User: One arginine on this target, a putative chitinase from Sphingomonadaceae, meets a tyrosine and two glutamates of a nanobody. How does the rest fit?
Target: MDVRALQTAVGAKPDGVFGPVSFAALFQRCGASADRAAALAATAARYFAPYGIMDSPLRLAHFLGQVIHESGGFHYMEEIWGPTPAQQRYEGRADLGNSQPGDGKRYKGRGPIQITGRSNYRAYGQRLGIDLEGNPALAADPAIGLRIALEFWKMNGLNALADKDDVEGITHRINGGVNGLADRKAQLAKLKGWMR
Starting nanobody: QVQLVESGGGLVQAGGSLRLSCAASGSNFSIFIAGWYRQAPGKQRELVAAISSLGNTGYADSVKGRFTISRDNAKNTVYLQMNSLKPGDTAVYYCNLERIGGSGFTEYWGQGTQVTVSS

Computed backbone of the complex, before any changes:
């Protein structure tokens, strides 16, 4: 990846070191507030390279395009609880680990990939070394949510699909269909334009 | 964009066994919760068993200890082993894939396979 060219494209100093300042500029150019961009940048500077996200401009563009879509522009929200008919199906589901009364709401979808269910909170918590089962609200934290998204990306082999420029395949892996595909393609196209 | 095809239903005597299979076409089988539902005549469709993408299982009380759900992600297939069948297990059995979370709720249904348990 041409790091200096990317730094210039996002309005960072082109010093060849894509650190937290460069990532903050990147996230702000993607639409994050200054405070949100700073929180995300520290995590990106630490974890994007070990997850292979910085190995190519194509991988970075695909990862960010999906995260922008899934987070509603970096809000990393949690489900609004009704409950809806779909949310009513969370309670008492042993396959989700929701064995205790109230677990359906307690372990509702959070973060960019909307992890849902006690068992998923435990599994991602174990992978990240963070007690998400005991502290489920942390899954909505921007930095932790970004780490969960990176782990999901790795577990689902999405770098390989990004290398093939397969935005539709990645979308299928994320949501099981083509929901939001037009927006994901639009985000990807914009990001590709910066990362030439 | 997922199609589900059930197989393995049929007529069996009480106390017998059947194994249902559900083959999924399309990609991303591994991200779904796979499940089996059943609907007896005049009754609402009910969850029988489910298996999460992580392998966690859940069963209806009426089938615990008799039915086993499993999945083979390499074959895009979910199975229901049904042992010690009772006449009350007679129903149309439906395969289901569901994605909870992500960009919303997505689910797919098979056409169903008849299981008839004679006394």
């Amino acid at each position: 990846m041409d790091v200096r060219a990317l730094q210039t494209a996002v309005g960072a100093k082109p010093d060849g070191v894509f650190g937290p300042v460069s990532f903050a500029a990147l996230f702000q150019r993607c639409g994050a507030s200054a405070d949100r961009a700073a929180a995300l940048a520290a995590t990106a500077a630490r974890y994007f390279a070990p997850y292979g996200i910085m190995d190519s401009p194509l991988r970075l563009a695909h990862f960010l395009g999906q995260v922008i879509h899934e987070s509603g522009g970096f809000h990393y929200m949690e489900e609004i609880w009704g409950p809806t008919p779909a949310q009513q199906r969370y309670e008492g589901r042993a396959d989700l680990g929701n064995s205790q009364p109230g677990d359906g709401k307690r372990y509702k979808g959070r973060g960019p990939i909307q992890i849902t269910g006690r068992s998923n909170y435990r599994a991602y918590g174990q992978r990240l070394g963070i007690d998400l089962e005991g502290n489920p609200a942390l899954a909505a934290d921007p930095a932790i949510g970004l780490r969960i998204a990176l782990e999901f990306w790795k577990m689902n082999g999405l770098n390989a699909l990004a290398d093939k420029d397969d935005v539709e395949g990645i979308t299928h892996r994320i949501n099981g269909g083509v929901n939001g595909l037009a927006d994901r393609k639009a985000q990807l196209a914009k990001l590709k334009g910066w990362m030439r | 964009q997922v199609q589900l095809v059930e197989s393995g239903g049929g007529l069996v005597q009480a106390g017998g066994s059947l194994r249902l299979s559900c083959a999924a076409s399309g990609s991303n089988f591994s991200i779904f919760i796979a499940g089996w539902y059943r609907q007896a005549p005049g009754k609402q469709r009910e969850l029988v068993a489910a298996i999460s993408s992580l392998g966690n299982t859940g069963y209806a009380d009426s089938v615990k200890g008799r039915f086993t759900i499993s999945r083979d992600n390499a074959k895009n297939t979910v199975y229901l082993q049904m042992n010690s069948l009772k006449p009350g297990d007679t129903a149309v059995y439906y395969c289901n894939l569901e994605r909870i979370g992500g960009s919303g709720f997505t689910e797919y249904w098979g056409q169903g396979t008849q299981v008839t348990v004679s006394s």

Expert: That arginine is R89. The nanobody's CDR3 also reaches target Y90 and I174 to G176, while CDR1 lies against H172 and R173, and CDR2 against D95 and N120. Numbering is sequential along each chain, not an antibody scheme. Every structure and binding effect here is computed, not measured.

User: If the nanobody carries I33Y+A50E, does predicted binding get stronger?

Expert: No, it weakens sharply, and no reliable pose emerges. I33 in CDR1 originally grazes target R93, D95 and L96, while A50 in CDR2 rests on D95. Glutamate may repel that aspartate and tyrosine may crowd it, but their effects cannot be separated.

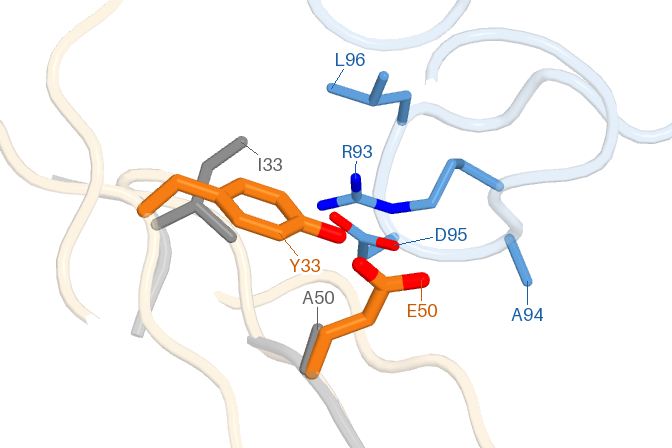
I33Y+A50E laid onto the earlier pose near target R93, D95 and L96, with old side chains gray, new ones orange and target residues blue. In every panel, a dashed line is a polar contact in that particular model; the text goes by what most predictions agree on, which may be fewer bonds.

User: Tag A50G+G58L+G102P as better, worse or a tie.

Expert: Much worse, by prediction, with no dependable pose. In CDR2, A50 loses the methyl facing target D95, and leucine adds bulk where G58 skims A94 and D95. In CDR3, G102 forms a backbone hydrogen bond with target I113, which proline, rigid and lacking an amide hydrogen, might disrupt.

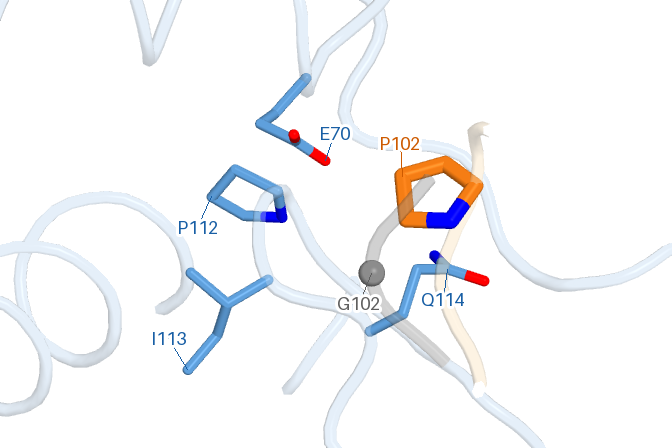
G102P laid onto the earlier pose near target E70, I113 and Q114.

User: Is predicted binding better after S27D+N56I+G104Q, or not?

Expert: Better, yes, and this becomes the current lead. In CDR3, G104 has no steady contact, whereas Q104 packs against target N175 and hydrogen-bonds to R184. I56 stays against target D95 but gives up asparagine's bond to S119. D27 in CDR1 only brushes target H172 and R173.

Nearby, the nanobody's I100 gains target L96, G102 trades its bond to I113 for one to Q114, and N28 and S103 lose their bonds to R173 and R184 respectively. Glutamine's reach plausibly helps, though no mutation is isolated.

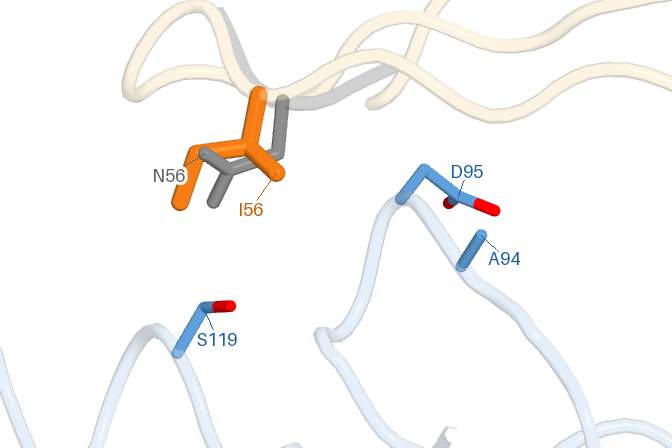
N56I beside target A94, D95 and S119.

User: Could N28Q+A50P+F105L cost the nanobody some of its grip?

Expert: Yes, the predicted grip loosens greatly, leaving no trustworthy pose. In the current lead, N28 hydrogen-bonds to the backbone of target H172, A50 sits on D95, and F105 in CDR3 just grazes R89. Proline could distort the strand at position 50, although either other mutation might contribute.

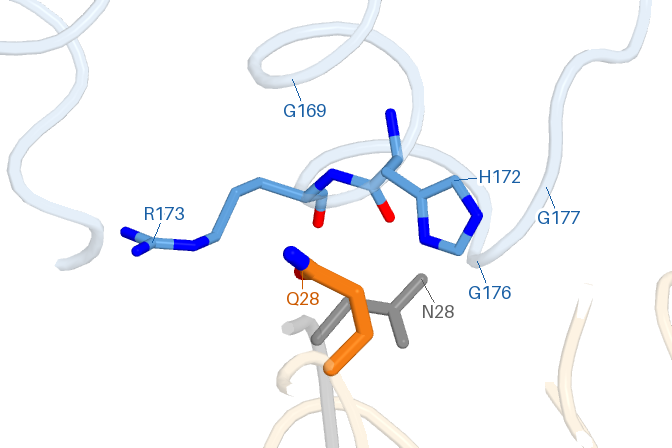
N28Q near target H172, R173 and G176.

User: True or false: F32S+T57N would outperform the current lead.

Expert: False, it is predicted to underperform badly, and its placement is uncertain. F32 in CDR1 lies against target G176, while T57 in CDR2 scarcely reaches A94 and D95. Glycine leaves backbone exposed for a flat ring to cover, so losing phenylalanine is a plausible but unproven cause.

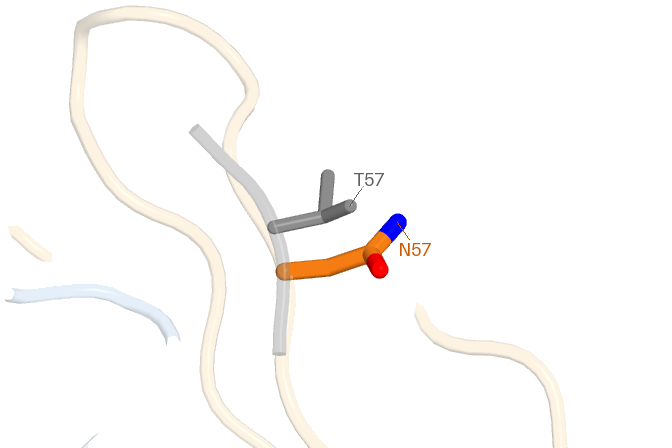
T57N, with no target residue close enough to be drawn.

User: Would I31V+G102N+E107S bind less well than the current lead?

Expert: Yes, far less well in the prediction, with no convincing pose. Valine shortens I31, which leans on target R173. Asparagine restricts G102, whose backbone bonds to target E79 and Q114. Serine removes the charge that lets E107 in CDR3 pair with target R89. Any of these could matter.

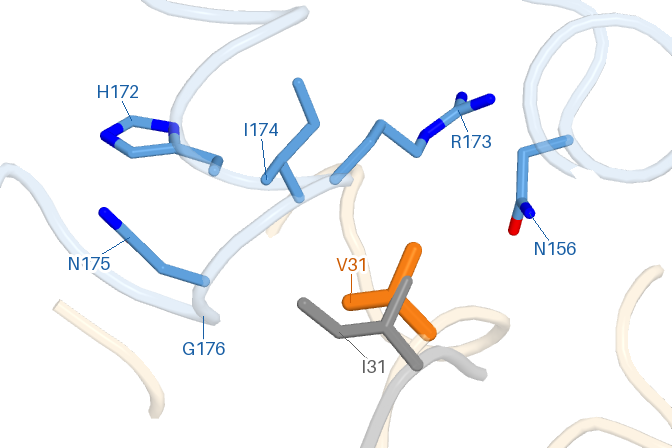
I31V near target H172, R173 and I174.

User: With N28I, does predicted binding get stronger?

Expert: Yes, it does, making this the current lead. Asparagine's hydrogen bond to the backbone of target H172 goes, but isoleucine packs across H172, R173 and G176. Meanwhile the nanobody's Q104 gains a bond to target H69, and G102 loses its bond to Q114. Since this is a lone mutation, it suggests that covering the histidine ring and arginine's hydrocarbon stem is worth more than the polar contact.

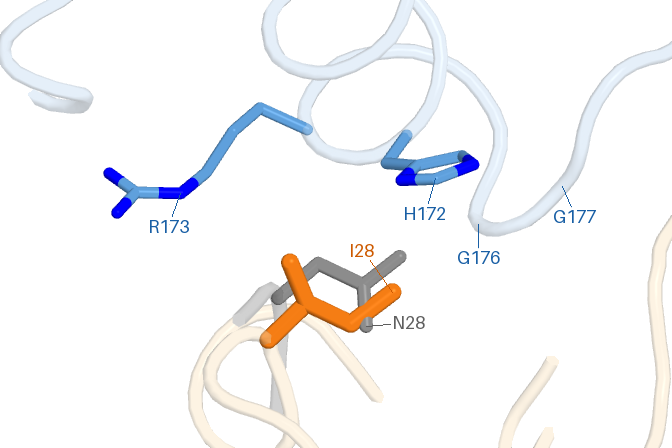
N28I beside target H172, R173 and G176.

User: How would you tag L54I+T57K+N96G: better, worse or a tie?

Expert: Worse, by a wide predicted margin, and without a reliable pose. L54 in CDR2 packs against target N120, and isoleucine's earlier branch may fit poorly. The nanobody's T57 only skims target A94 and D95, and its N96 only skims R89, though glycine there might loosen the base of CDR3. The contacts single out no cause.

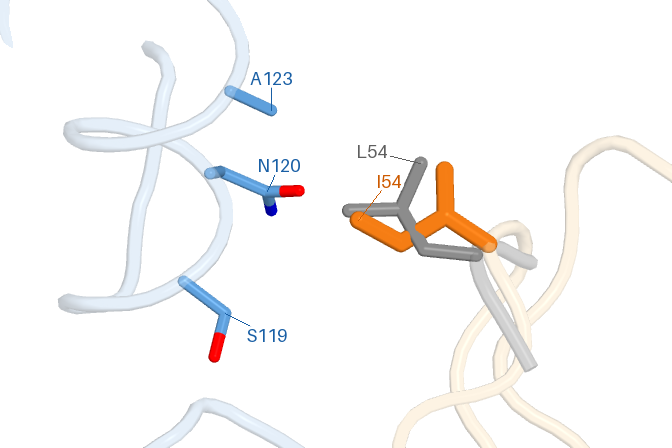
L54I near target S119, N120 and A123.

User: Is binding better after S52R, or not?

Expert: Not better. It is predicted to be far worse, with no credible pose. S52 in CDR2 makes only glancing contact with target D95. Arginine could in principle pair with that aspartate, so the result suggests there is too little room for so long a side chain.

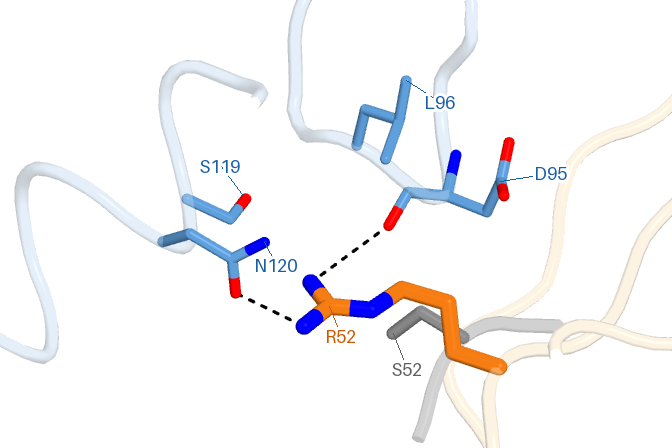
S52R near target D95, L96, S119 and N120.

User: Could A50Y+N96Q+E98Y loosen the grip?

Expert: Yes, severely, according to the prediction, and no pose is dependable. E98 in CDR3 forms salt bridges with target R89 and R93, which neutral tyrosine cannot replace. The other tyrosine adds bulk where A50 meets target D95, while N96 hardly reaches R89. Lost charge and crowding are both reasonable suspects.

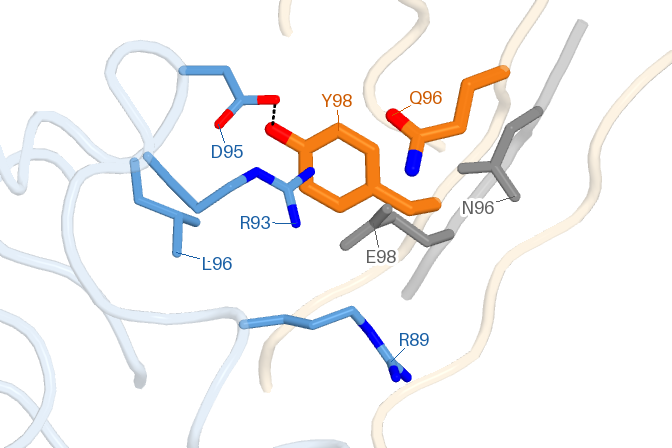
E98Y+N96Q near target R89, R93, D95 and L96.

User: True or false: S53T+I100V would outperform the current lead.

Expert: True, as modelled, and it takes over as the current lead. V100 in CDR3 keeps isoleucine's packing on target Y90 and T116. In CDR2, T53 now brushes target N120, where serine has no steady contact.

Around them, the nanobody's S52 settles against target D95 and G102 gains a backbone bond to E79. Its Q104 bonds to target E70, letting go of H69, N179 and R184. These small mutations may let the loops seat better, but neither can claim the credit alone.

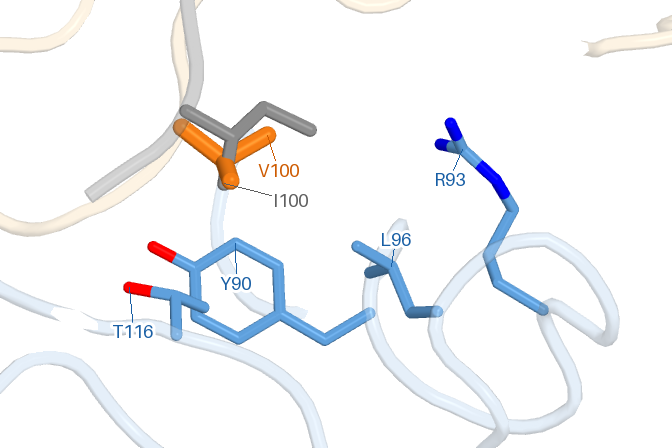
I100V beside target Y90, L96 and T116.

User: Would S30Y+G101H+S103E bind less well than the current lead?

Expert: Yes, much less well by prediction, despite new contacts. S30 and S103 have no steady partners beforehand. Y30 in CDR1 now bonds to target N156. H101 in CDR3 replaces glycine's backbone bond to target Y90 with bonds to E70 and the backbones of I113 and I174, and packs on F152, I174 and N175.

However, E103 lands beside the like-charged target E79. The nanobody's Y37, L47 and I56 also lose hold of target R89, R93 and D95 respectively, although I33 and S52 gain contacts with D95. Repulsion and a shifted fit may outweigh the additions.

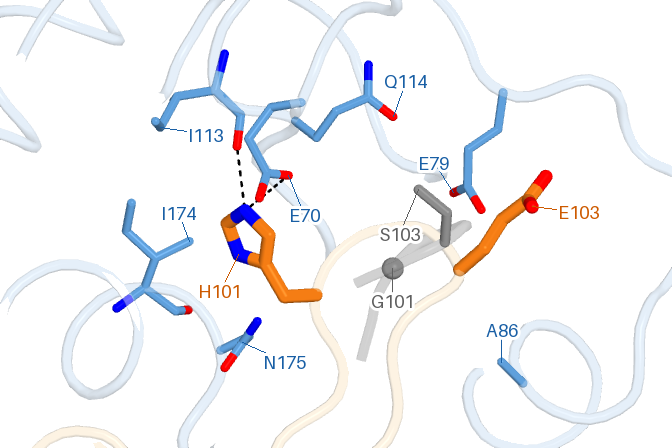
G101H+S103E near target E70, E79, I113 and I174.

User: If the nanobody carries I56L+R99Y, does binding get stronger?

Expert: No, it is expected to weaken greatly. L56 keeps target D95 and adds A94. Y99 in CDR3 retains arginine's bond to the backbone of target I174 and packs against I174 and N175. The nanobody's F105 gains target R89, but G101, G102 and Q104 lose their bonds to Y90, E79 and E70 respectively. The ring may be displacing the loop.

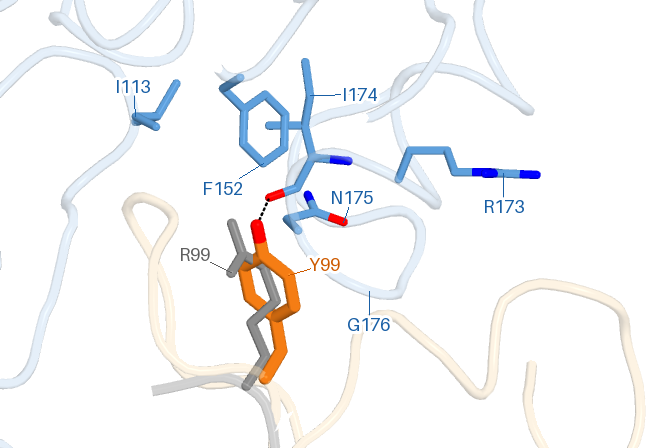
R99Y near target F152, I174 and N175.

User: Better, worse or a tie for D27E+R99H+E107D?

Expert: Far worse, in the prediction. E27 still just brushes target R173, H99 keeps the bond to I174's backbone while adding packing on N175, and D107 still pairs with R89. Elsewhere, the nanobody's L47 loses target R93 and L54 loses S119. These modest shifts do not explain so large a drop.

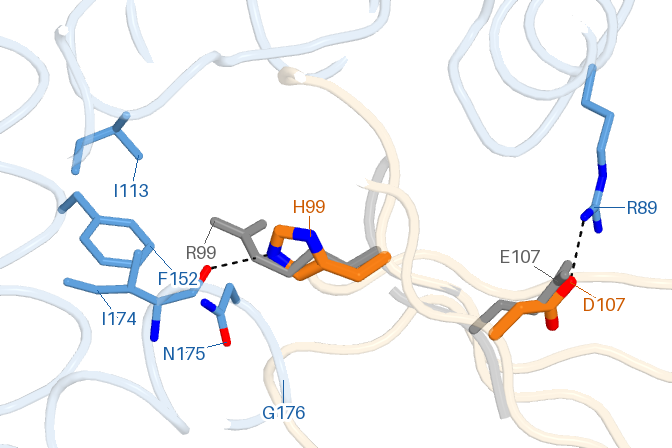
R99H+E107D near target R89, I174 and N175.

User: Does L54F make binding better, or not?

Expert: It does not, and the predicted loss is large. Leucine fits against target S119, N120 and A123. Phenylalanine keeps N120 and A123 and reaches M155, but leaves S119, while the nanobody's S52 comes off target D95. Together with the mutant containing L54I, this suggests that shape matters here beyond being hydrophobic.

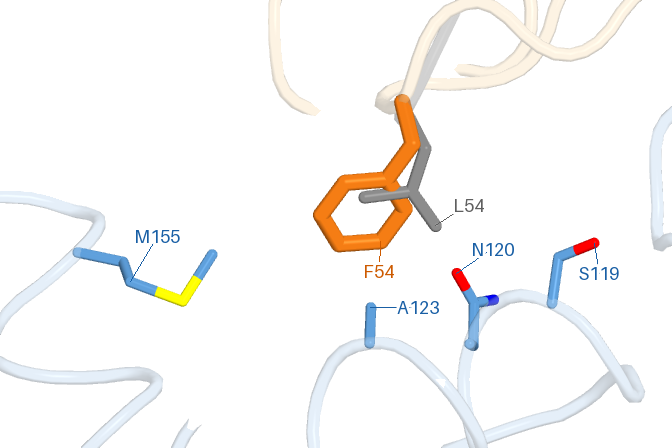
L54F beside target S119, N120, A123 and M155.

User: Could G101N+E107D+Y108N cost some grip?

Expert: Yes, the predicted grip is much looser, with no reliable pose. All lie in CDR3. In the current lead, G101 bonds through its backbone to target Y90, E107 pairs with R89, and Y108 bonds to the backbone of G176. Added bulk at 101 or shorter reach at 107 and 108 could be responsible.

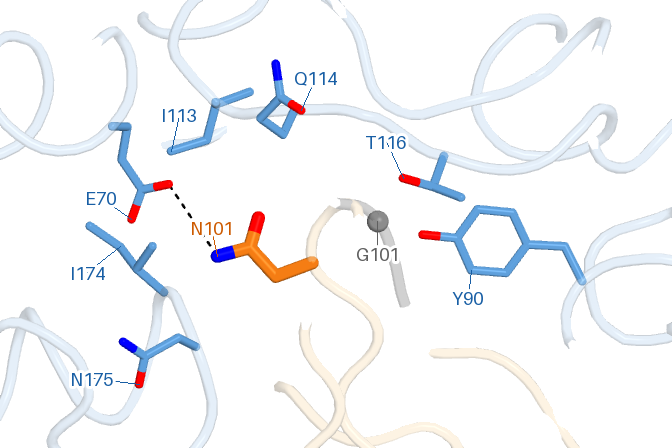
G101N near target E70, Y90, T116 and I174.

User: Which design comes out best overall?

Expert: The one carrying S27D+N28I+S53T+N56I+I100V+G104Q. It is predicted to bind far better than the start, with moderate confidence in its interface.
Final nanobody: QVQLVESGGGLVQAGGSLRLSCAASGDIFSIFIAGWYRQAPGKQRELVAAISTLGITGYADSVKGRFTISRDNAKNTVYLQMNSLKPGDTAVYYCNLERVGGSQFTEYWGQGTQVTVSS

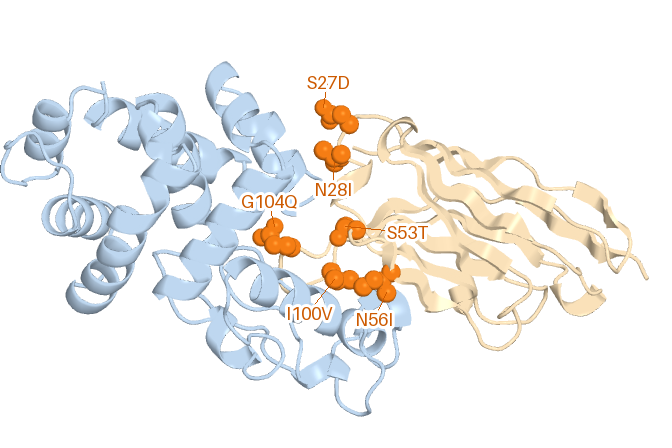
The whole final complex, with the target pale blue, the nanobody pale orange and side chains that differ from the start as orange spheres.

User: What does this target want from a binder?

Expert: The predictions favor acidic E98 and E107 facing target R89, with E98 also reaching R93, supported by framework Y37 and L47. They favor hydrophobic I28, I31 and F32 over target H172, R173 and G176. In CDR2, they favor small A50 and S52 alongside I56 at target D95, and leucine at 54 against S119, N120 and A123.

In CDR3, the preferred design puts compact V100 on target Y90 and T116, keeps glycines at 101 and 102, and extends polar Q104 to target E70. Its R99, T106 and Y108 hydrogen-bond to the target backbone from I174 to G176.

The clearest things to avoid are arginine at 52 and phenylalanine at 54, each unfavorable on its own. Replacing A50 or the CDR3 glycines, putting a ring at 99, removing the acids facing target R89, or adding one beside target E79 also looks risky, though that evidence comes only from combined mutations.